# Reshaping a nanobody against 4-oxalocrotonate tautomerase

The methionine that begins the chain of bacterial 4-oxalocrotonate tautomerase offered a nanobody both a nonpolar side chain to lean on and a backbone to hydrogen-bond with. All structures and binding outcomes here came from computer prediction, not measurement.

Target sequence: MATVIVLANTSLNEAHKKRFVEEIGTAVTESLQLPPQLKSITLQEFPRSNSTPKDYEEITFFVYTAPGKPVEAKRALVRNIQLTAERVLAGVNVKTIVIIKEHGDENVGVGGQLRLDQVQA

Starting nanobody: QVQLVESGGGVVQPGRSLRLSCAASGFISSDDIDGWYRQAPGKQRELVAYIWSDGNYTRYADSVKGRFTISRDNSKNTMYLQMNSLKPEDTAVYYCARIDISHGDRIYWGQGTQVTVSS

Folding the sequences together gives this model.
């Protein structure tokens, strides 16, 4: 499952937040060649006072994924996230920051078990 | 370690059928998704079909819907792609994949099998 934490100082209504989360999820799964159901997107909004002032809307995406994603998939990922933010936030000068965190099986736990322990023969 | 081995590729005339097989070995989570991907010359690898580990949920790319059928035999730890009514545009290397549905999102790839549809 592609896991994404989104930090934004936007104040979107509920319909726009739902659309944003859904379309970001589509951009992520398509770029990483995952089935569309394999997404976990969490959006955290905060007041503008809680971030460095800028002349544009800056949205940060932490994308957590397994190692071995080819660089071309990462290029698609960062581009498609920017395009999606521009489309959903039409009329807003938005810049996306995408930080990709690759982690091995020894650094992922699910249901109290390391992923490393789930793949042993 | 999960290992995937494809078989069943070949050269066929348009309108004919092929059945691809993908045998898996190694530890397998009950929550895996199995899929078939393909890559034509000069194109990016694309998802063709996938099936949930319990066999109850399947999805297909629009270009193959109605012609291809994905299935799974859990007793043999093997998945299949039945390809009917093959067209020249189906020519590609076909890869099976096992996709971890956990937050690890690991994809295990097979080596690929060539399918060529030509007269």
């Amino acid at each position: 499952m592609a896991t994404v934490i989104v930090l934004a100082n936007t104040s979107l209504n509920e319909a726009h937040k739902k659309r944003f989360v859904e379309e970001i999820g589509t951009a992520v799964t398509e770029s990483l060649q995952l089935p569309p159901q394999l997404k976990s997107i969490t959006l955290q909004e905060f007041p503008r006072s809680n971030s460095t002032p800028k002349d544009y809307e800056e949205i940060t995406f932490f994308v957590y994924t397994a190692p071995g994603k080819p660089v071309e998939a990462k290029r698609a990922l960062v581009r498609n996230i920017q395009l999606t933010a521009e489309r959903v936030l039409a009329g807003v000068n938005v810049k996306t920051i995408v930080i990709i965190k690759e982690h091995g099986d020894e650094n992922v736990g699910v249901g109290g078990q390391l992923r490393l322990d789930q793949v042993q023969a | 370690q999960v290992q995937l081995v494809e078989s069943g590729g070949g050269v066929v005339q348009p309108g004919r059928s092929l059945r691809l097989s993908c045998a898996a070995s190694g530890f397998i989570s009950s929550d895996d998704i199995d899929g078939w991907y393909r890559q034509a010359p000069g194109k990016q690898r694309e998802l063709v079909a996938y099936i949930w580990s319990d066999g109850n949920y399947t999805r297909y790319a629009d270009s193959v819907k109605g012609r291809f059928t994905i299935s799974r035999d859990n007793s043999k730890n093997t998945m299949y792609l039945q390809m009917n009514s093959l067209k020249p545009e189906d020519t590609a290397v076909y890869y099976c994949a096992r996709i971890d549905i956990s937050h690890g999102d690991r994809i295990y790839w097979g080596q690929g099998t060539q399918v060529t549809v030509s007269s």

Numbering is sequential along each chain and follows no antibody scheme. Initially, the binder's CDR3 loop met target Met1, Thr65, Lys69 and Arg115, while CDR2 covered target Pro35 to Gln37. Each mutant introduced binder replacements into the running best and was compared with it.

## Asp100Tyr/Ile101Met/His103Ala

The Asp100Tyr/Ile101Met/His103Ala mutant was predicted to bind less tightly than the starting design. In CDR3, Asp100 had formed a salt bridge with target Arg115, Ile101 had touched target Leu38, and His103 had hydrogen-bonded to target Thr3. The mutant could not be placed reliably, leaving the cause unresolved.

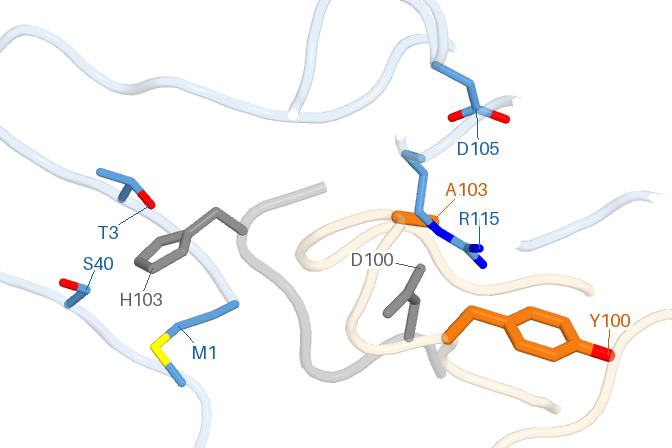
His103Ala and Asp100Tyr overlaid on the earlier pose near target Thr3 and Arg115, with old side chains gray, new ones orange and target residues blue. Throughout, dashed lines are the polar contacts of just the one model drawn; a bond that most other predictions lack is treated as absent in the text.

## Ile28Thr/Trp52Leu/Asp100Tyr

Ile28Thr/Trp52Leu/Asp100Tyr improved predicted binding and became the running best. In CDR2, the smaller Leu52 preserved packing against target Gln37. Tyr100 gave up the salt bridge to target Arg115, and CDR1 position 28 still lacked a steady partner. The binder shifted, bringing its Ile33 onto target Pro35 and its Leu47 backbone into a hydrogen bond with target Gln33. This reseating may explain the gain.

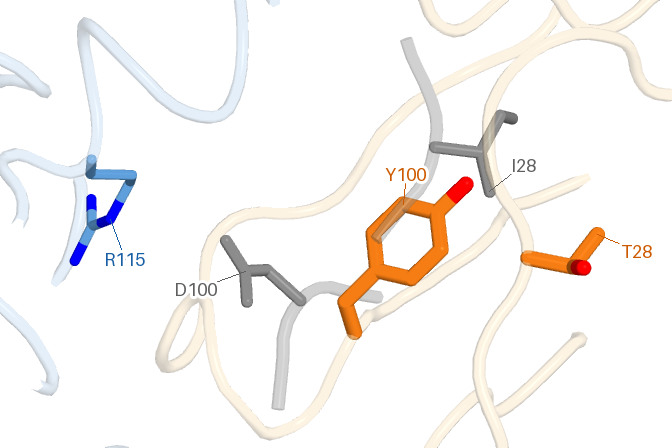
Asp100Tyr and Ile28Thr, shown with target Arg115.

## Ile101Leu/Gly104Asn/Asp105Trp/Arg106Tyr

Ile101Leu/Gly104Asn/Asp105Trp/Arg106Tyr amounted to a large predicted setback, with no dependable pose. Binder Ile101 and Gly104 had contacted target Met1, while binder Asp105 had hydrogen-bonded to target Thr65 and Ala66 and paired with Lys69. Binder Arg106 had paired with the target's own Asp105. Neutral aromatics cannot form those salt bridges, a plausible reason for the loss.

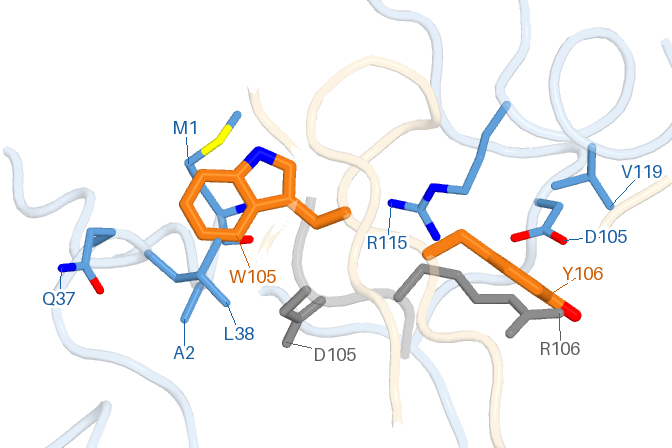
Asp105Trp and Arg106Tyr overlaid on the earlier pose near target Met1, Ala2, Asp105 and Arg115.

## Tyr50Ile/Ile99Arg/Ile107Phe

Computed affinity after Tyr50Ile/Ile99Arg/Ile107Phe was greatly reduced, and the binder's placement became uncertain. Its Tyr50 had spanned target Pro35, Pro36 and Gln37, while Ile99 and Ile107 had covered target Leu34, Pro35 and Leu38. Aromatic rings sit well against proline, so removing one and bringing a charge to this largely nonpolar patch may both have hurt.

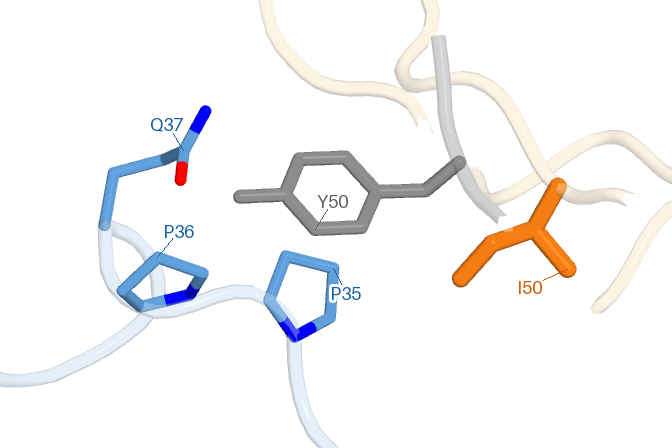
Tyr50Ile beside target Pro35, Pro36 and Gln37.

## Gly55Thr/Ile101Met/Ser102Thr/Gly104Ser

Predicted binding by Gly55Thr/Ile101Met/Ser102Thr/Gly104Ser surpassed that of the running best, and all four replacements were kept. Flexible Met101 reached target Gln37, whereas isoleucine had touched target Met1. Thr102 exchanged glancing contacts for packing against target Arg115 and a backbone hydrogen bond with Met1. Ser104 retained its own backbone bond to that methionine, and Thr55 had no steady partner. A better-seated CDR3 seemed the likeliest explanation.

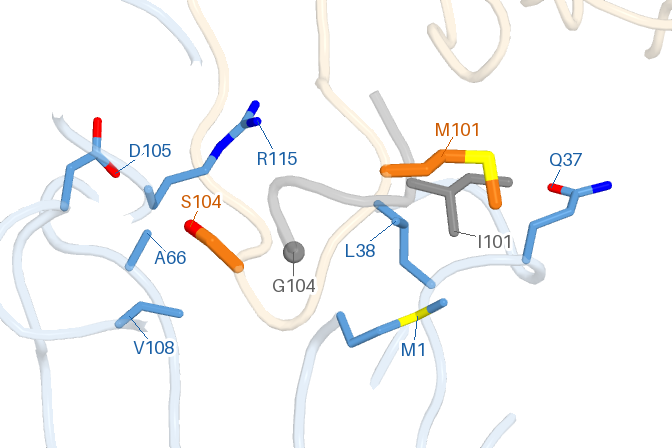
Gly104Ser and Ile101Met among target Met1, Gln37, Leu38 and Arg115.

## Phe27Val/Ser104His/Arg106Tyr

The Phe27Val/Ser104His/Arg106Tyr mutant was expected to bind less tightly than the running best. In CDR1, Phe27 had rested against target Gln118 and Val119, but the shorter valine only grazed Ala121. Tyr106 still touched target Ala66 but lost the salt bridge to target Asp105. Binder His104 added packing around target Met1 and Thr65, apparently too little to compensate.

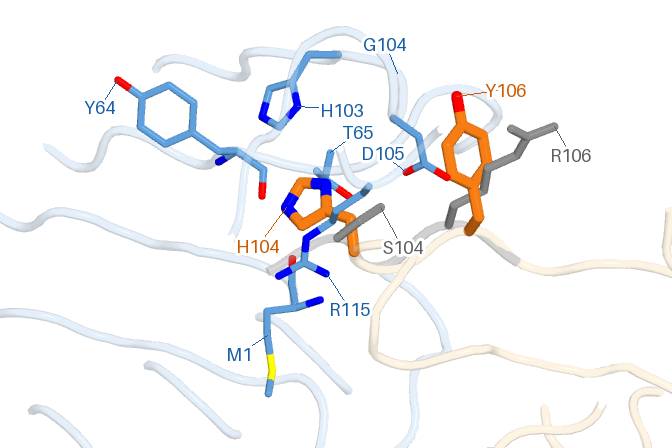
Ser104His and Arg106Tyr near target Met1, Thr65, His103 and Asp105.

## Tyr50Trp/Ile107Phe/Tyr108Arg

Tyr50Trp/Ile107Phe/Tyr108Arg severely impaired modelled binding and left no trustworthy pose. Binder Tyr50 and Tyr108 had hydrogen-bonded to target Gln37 and Asp105, respectively, and Ile107 had lain against target Leu34. Tryptophan lacks tyrosine's hydroxyl and phenylalanine is bulkier than isoleucine, so both bonding and fit may have suffered.

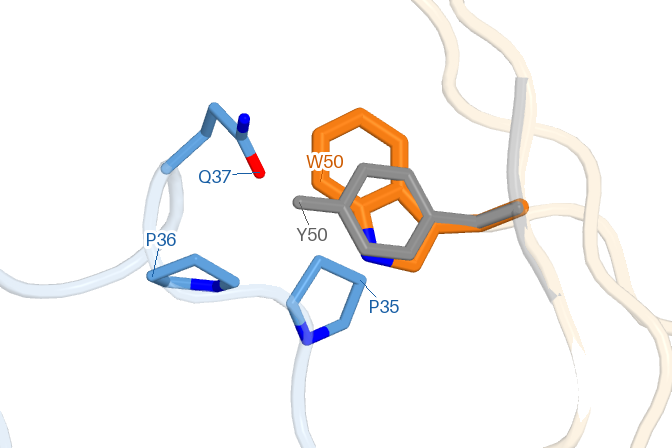
Tyr50Trp overlaid on the earlier pose beside target Pro35, Pro36 and Gln37.

## Ile99Tyr/Ser104Val/Tyr108Asn

The prediction for Ile99Tyr/Ser104Val/Tyr108Asn was a major setback. Binder Ile99 had touched target Pro35 and Leu38, Ser104 had bonded to target Met1's backbone, and Tyr108 had reached target Asp105 and Val119. A bulky ring at 99, branching at 104 or shorter reach at 108 could each have disturbed CDR3, but no reliable structure emerged to distinguish them.

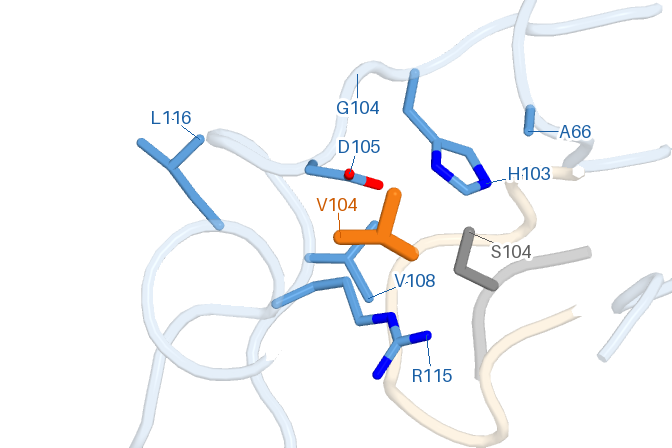
Ser104Val overlaid on the earlier pose near target Ala66, Val108 and Arg115.

## Tyr100Ala/Met101Val/Thr102Gly

Predicted affinity fell after Tyr100Ala/Met101Val/Thr102Gly. Binder Tyr100 had by now settled against target Arg115 and Val119, whereas alanine made only faint contacts. Val101 touched target Leu38 instead of Gln37, and Gly102 lost the backbone bond to target Met1. Trimming these side chains probably reduced packing and loosened the loop.

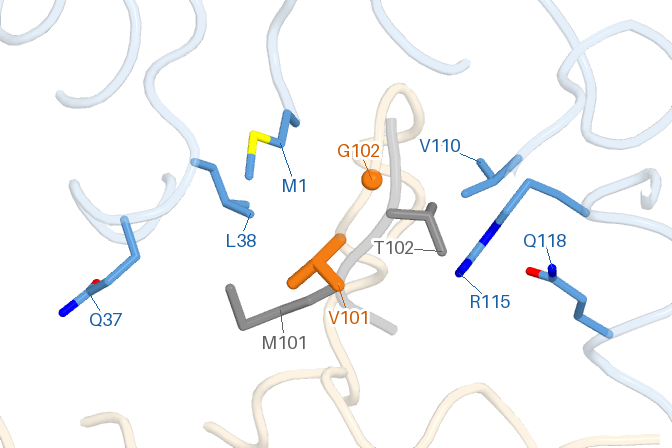
Met101Val and Thr102Gly near target Met1, Gln37, Leu38 and Arg115.

## Ser53Leu/Tyr57Thr/His103Ala

Modelled binding by Ser53Leu/Tyr57Thr/His103Ala exceeded that of the running best, and this mutant took its place. Neither new CDR2 residue held a steady contact, and Ala103 only brushed target Val110 and its neighbors, where histidine had packed. These local changes did not explain the gain. It may have arisen indirectly, since binder Thr28, Tyr100 and Met101 gained hydrogen bonds to target Gln118, Asp105 and Met1, respectively.

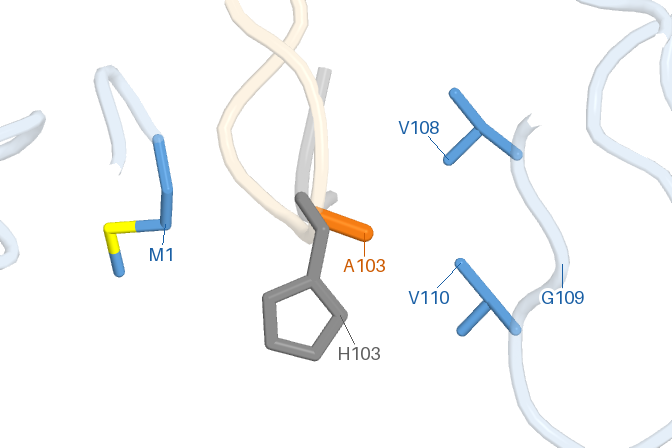
His103Ala beside target Met1, Val108, Gly109 and Val110.

## Gly26Ser/Ile99Leu/Ser104Phe

The Gly26Ser/Ile99Leu/Ser104Phe mutant was computed to bind more weakly than the running best. Leu99 added contact with target Leu38, and Phe104 with target Val108 and Arg115. However, CDR1 position 26 lost its backbone bond to target Gln120, and binder Thr28 and Tyr100 lost their recently gained hydrogen bonds. Extra nonpolar contact seemingly did not offset this.

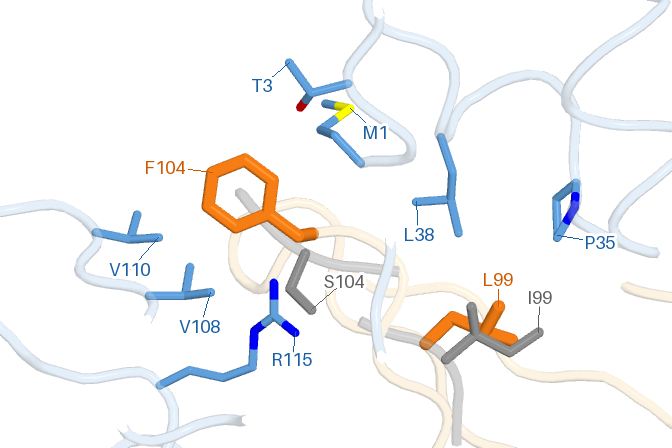
Ser104Phe and Ile99Leu near target Pro35, Leu38, Val108 and Arg115.

## Asp32Glu/Ala103Val/Tyr108Asn

Asp32Glu/Ala103Val/Tyr108Asn was predicted to impair binding greatly. In CDR1, Glu32 kept aspartate's charge but lost its salt bridge to target Arg115, suggesting that side-chain length mattered. Asn108 lacked tyrosine's hydrogen bond to target Asp105. Val103 gained packing against target Val108, Val110 and Arg115, but may have displaced the loop in doing so.

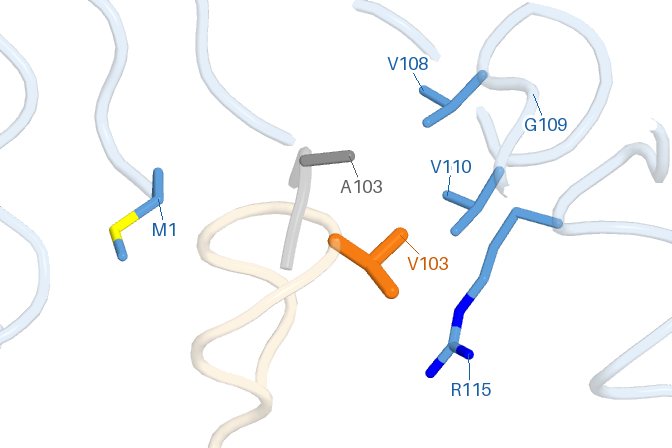
Ala103Val among target Met1, Val108, Val110 and Arg115.

## Tyr50Thr/Ile99Leu/Asp105Arg

Tyr50Thr/Ile99Leu/Asp105Arg was a severe computed setback, without a settled pose. Binder Tyr50 and Ile99 had both touched target Pro35, which a small threonine would cover less fully than a ring. Arg105 put a positive charge where aspartate had paired with target Lys69, so repulsion was a plausible contributor.

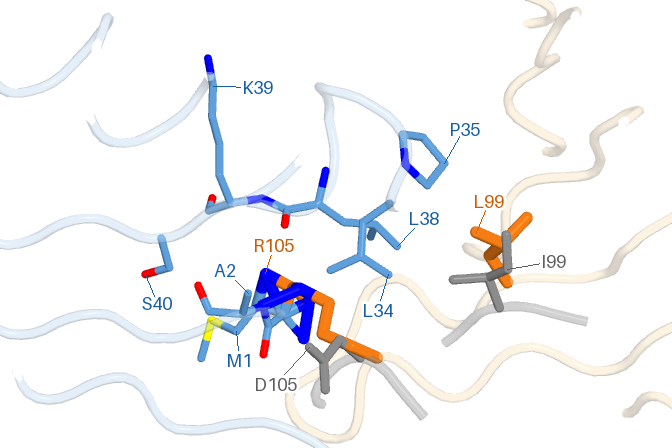
Asp105Arg and Ile99Leu near target Met1, Leu34, Pro35 and Leu38.

## Met101Val/Ala103Val/Arg106Tyr

Expected affinity after Met101Val/Ala103Val/Arg106Tyr dropped sharply. Val101 lost contact with target Gln37, and the backbone bond to target Met1 passed from binder position 101 to Val103. Tyr106 lay against target Asp105 but could not pair with its charge. Binder Thr28, Tyr50 and Tyr100 also lost hydrogen bonds, suggesting a disturbance across the interface.

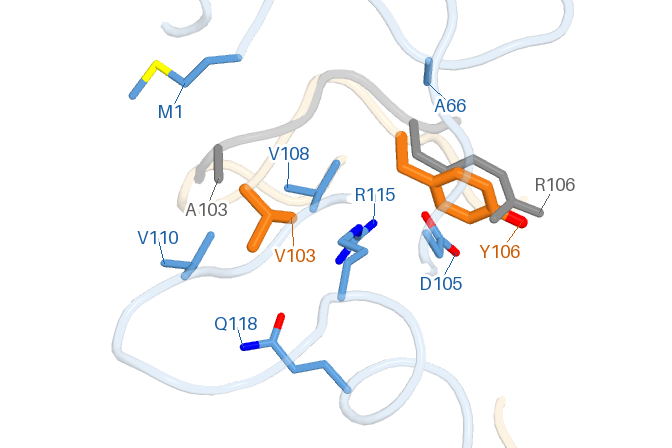
Arg106Tyr and Ala103Val near target Ala66, Asp105, Val110 and Arg115.

## Gly26Leu/Ile33Asn/Leu52Asn/Tyr108Met

Predicted binding by Gly26Leu/Ile33Asn/Leu52Asn/Tyr108Met trailed far behind that of the running best, and no convincing complex emerged. Binder Ile33 and Leu52 had rested on target Pro35 and Gln37, where polar asparagines would probably pack less well. The other replacements put hydrogen bonds to target Gln120 and Asp105 at risk.

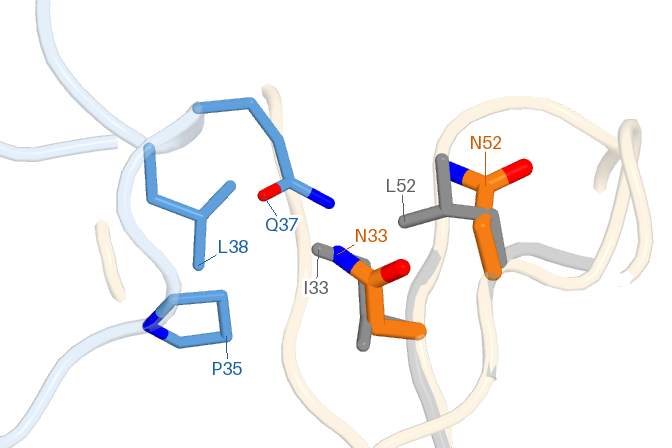
Ile33Asn and Leu52Asn beside target Pro35, Gln37 and Leu38.

## Asp32Tyr/Met101Thr/Asp105Val/Tyr108His

The Asp32Tyr/Met101Thr/Asp105Val/Tyr108His mutant was predicted to bind far less tightly than the running best. Thr101 and Val105 kept backbone bonds to target Met1, but valine lost the polar links to target Thr65, Ala66 and Lys69. Tyr32 lost the salt bridge to target Arg115, and His108 the hydrogen bond to target Asp105. Backbone pairing and packing apparently could not replace that network.

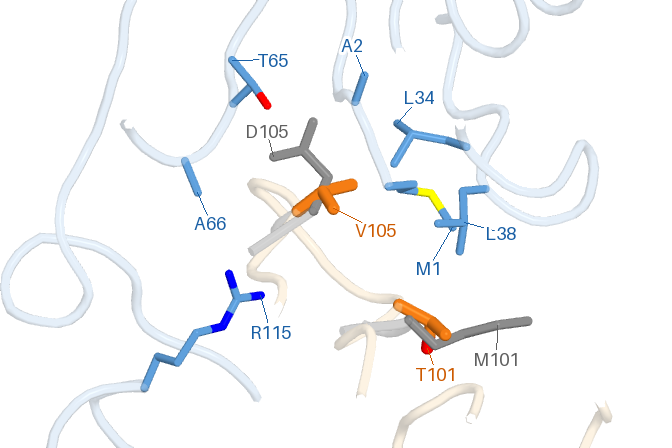
Asp105Val and Met101Thr among target Met1, Leu34, Leu38, Thr65 and Ala66.

## The resulting design and the target's preferences

The overall best combined Ile28Thr/Trp52Leu/Asp100Tyr, Gly55Thr/Ile101Met/Ser102Thr/Gly104Ser and Ser53Leu/Tyr57Thr/His103Ala, and was predicted to bind far better than the start.

Final nanobody: QVQLVESGGGVVQPGRSLRLSCAASGFTSSDDIDGWYRQAPGKQRELVAYILLDTNTTRYADSVKGRFTISRDNSKNTMYLQMNSLKPEDTAVYYCARIYMTASDRIYWGQGTQVTVSS

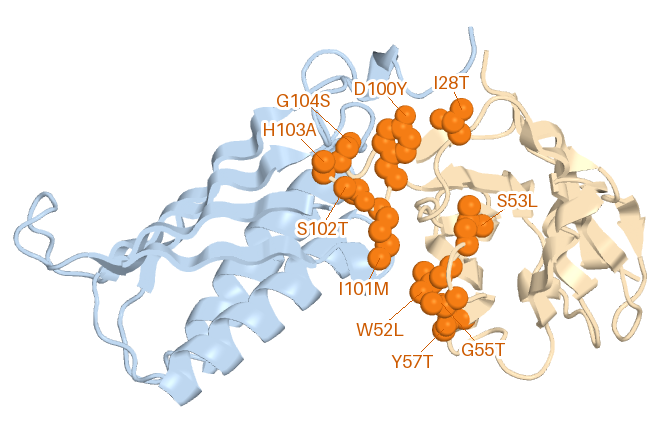
The final complex, with the target pale blue, the binder pale orange and side chains differing from the start as orange spheres.

Asp100Tyr, Ile101Met and His103Ala fared worse together at the outset, yet each was later kept in other company. Context mattered, and because no replacement was tested alone, preferences at single positions remained inferences.

The predictions favored a CDR3 that hydrogen-bonded to target Met1 through its backbone, with small residues at 103 and 104 and fuller side chains at 100 to 102. They favored matched charges around it: binder Asp105 for target Lys69, binder Arg106 for target Asp105, and binder Asp32 for target Arg115, with binder Tyr100 and Tyr108 hydrogen-bonding to target Asp105. Along target Leu34 to Gln37, they favored tyrosine at binder position 50 and aliphatic side chains at 33, 52, 99 and 107. They disfavored combinations that broke those charge pairs, replaced Tyr50 or Tyr108, made the aliphatic positions polar, or gained packing at 103 and 104 while losing polar contacts elsewhere.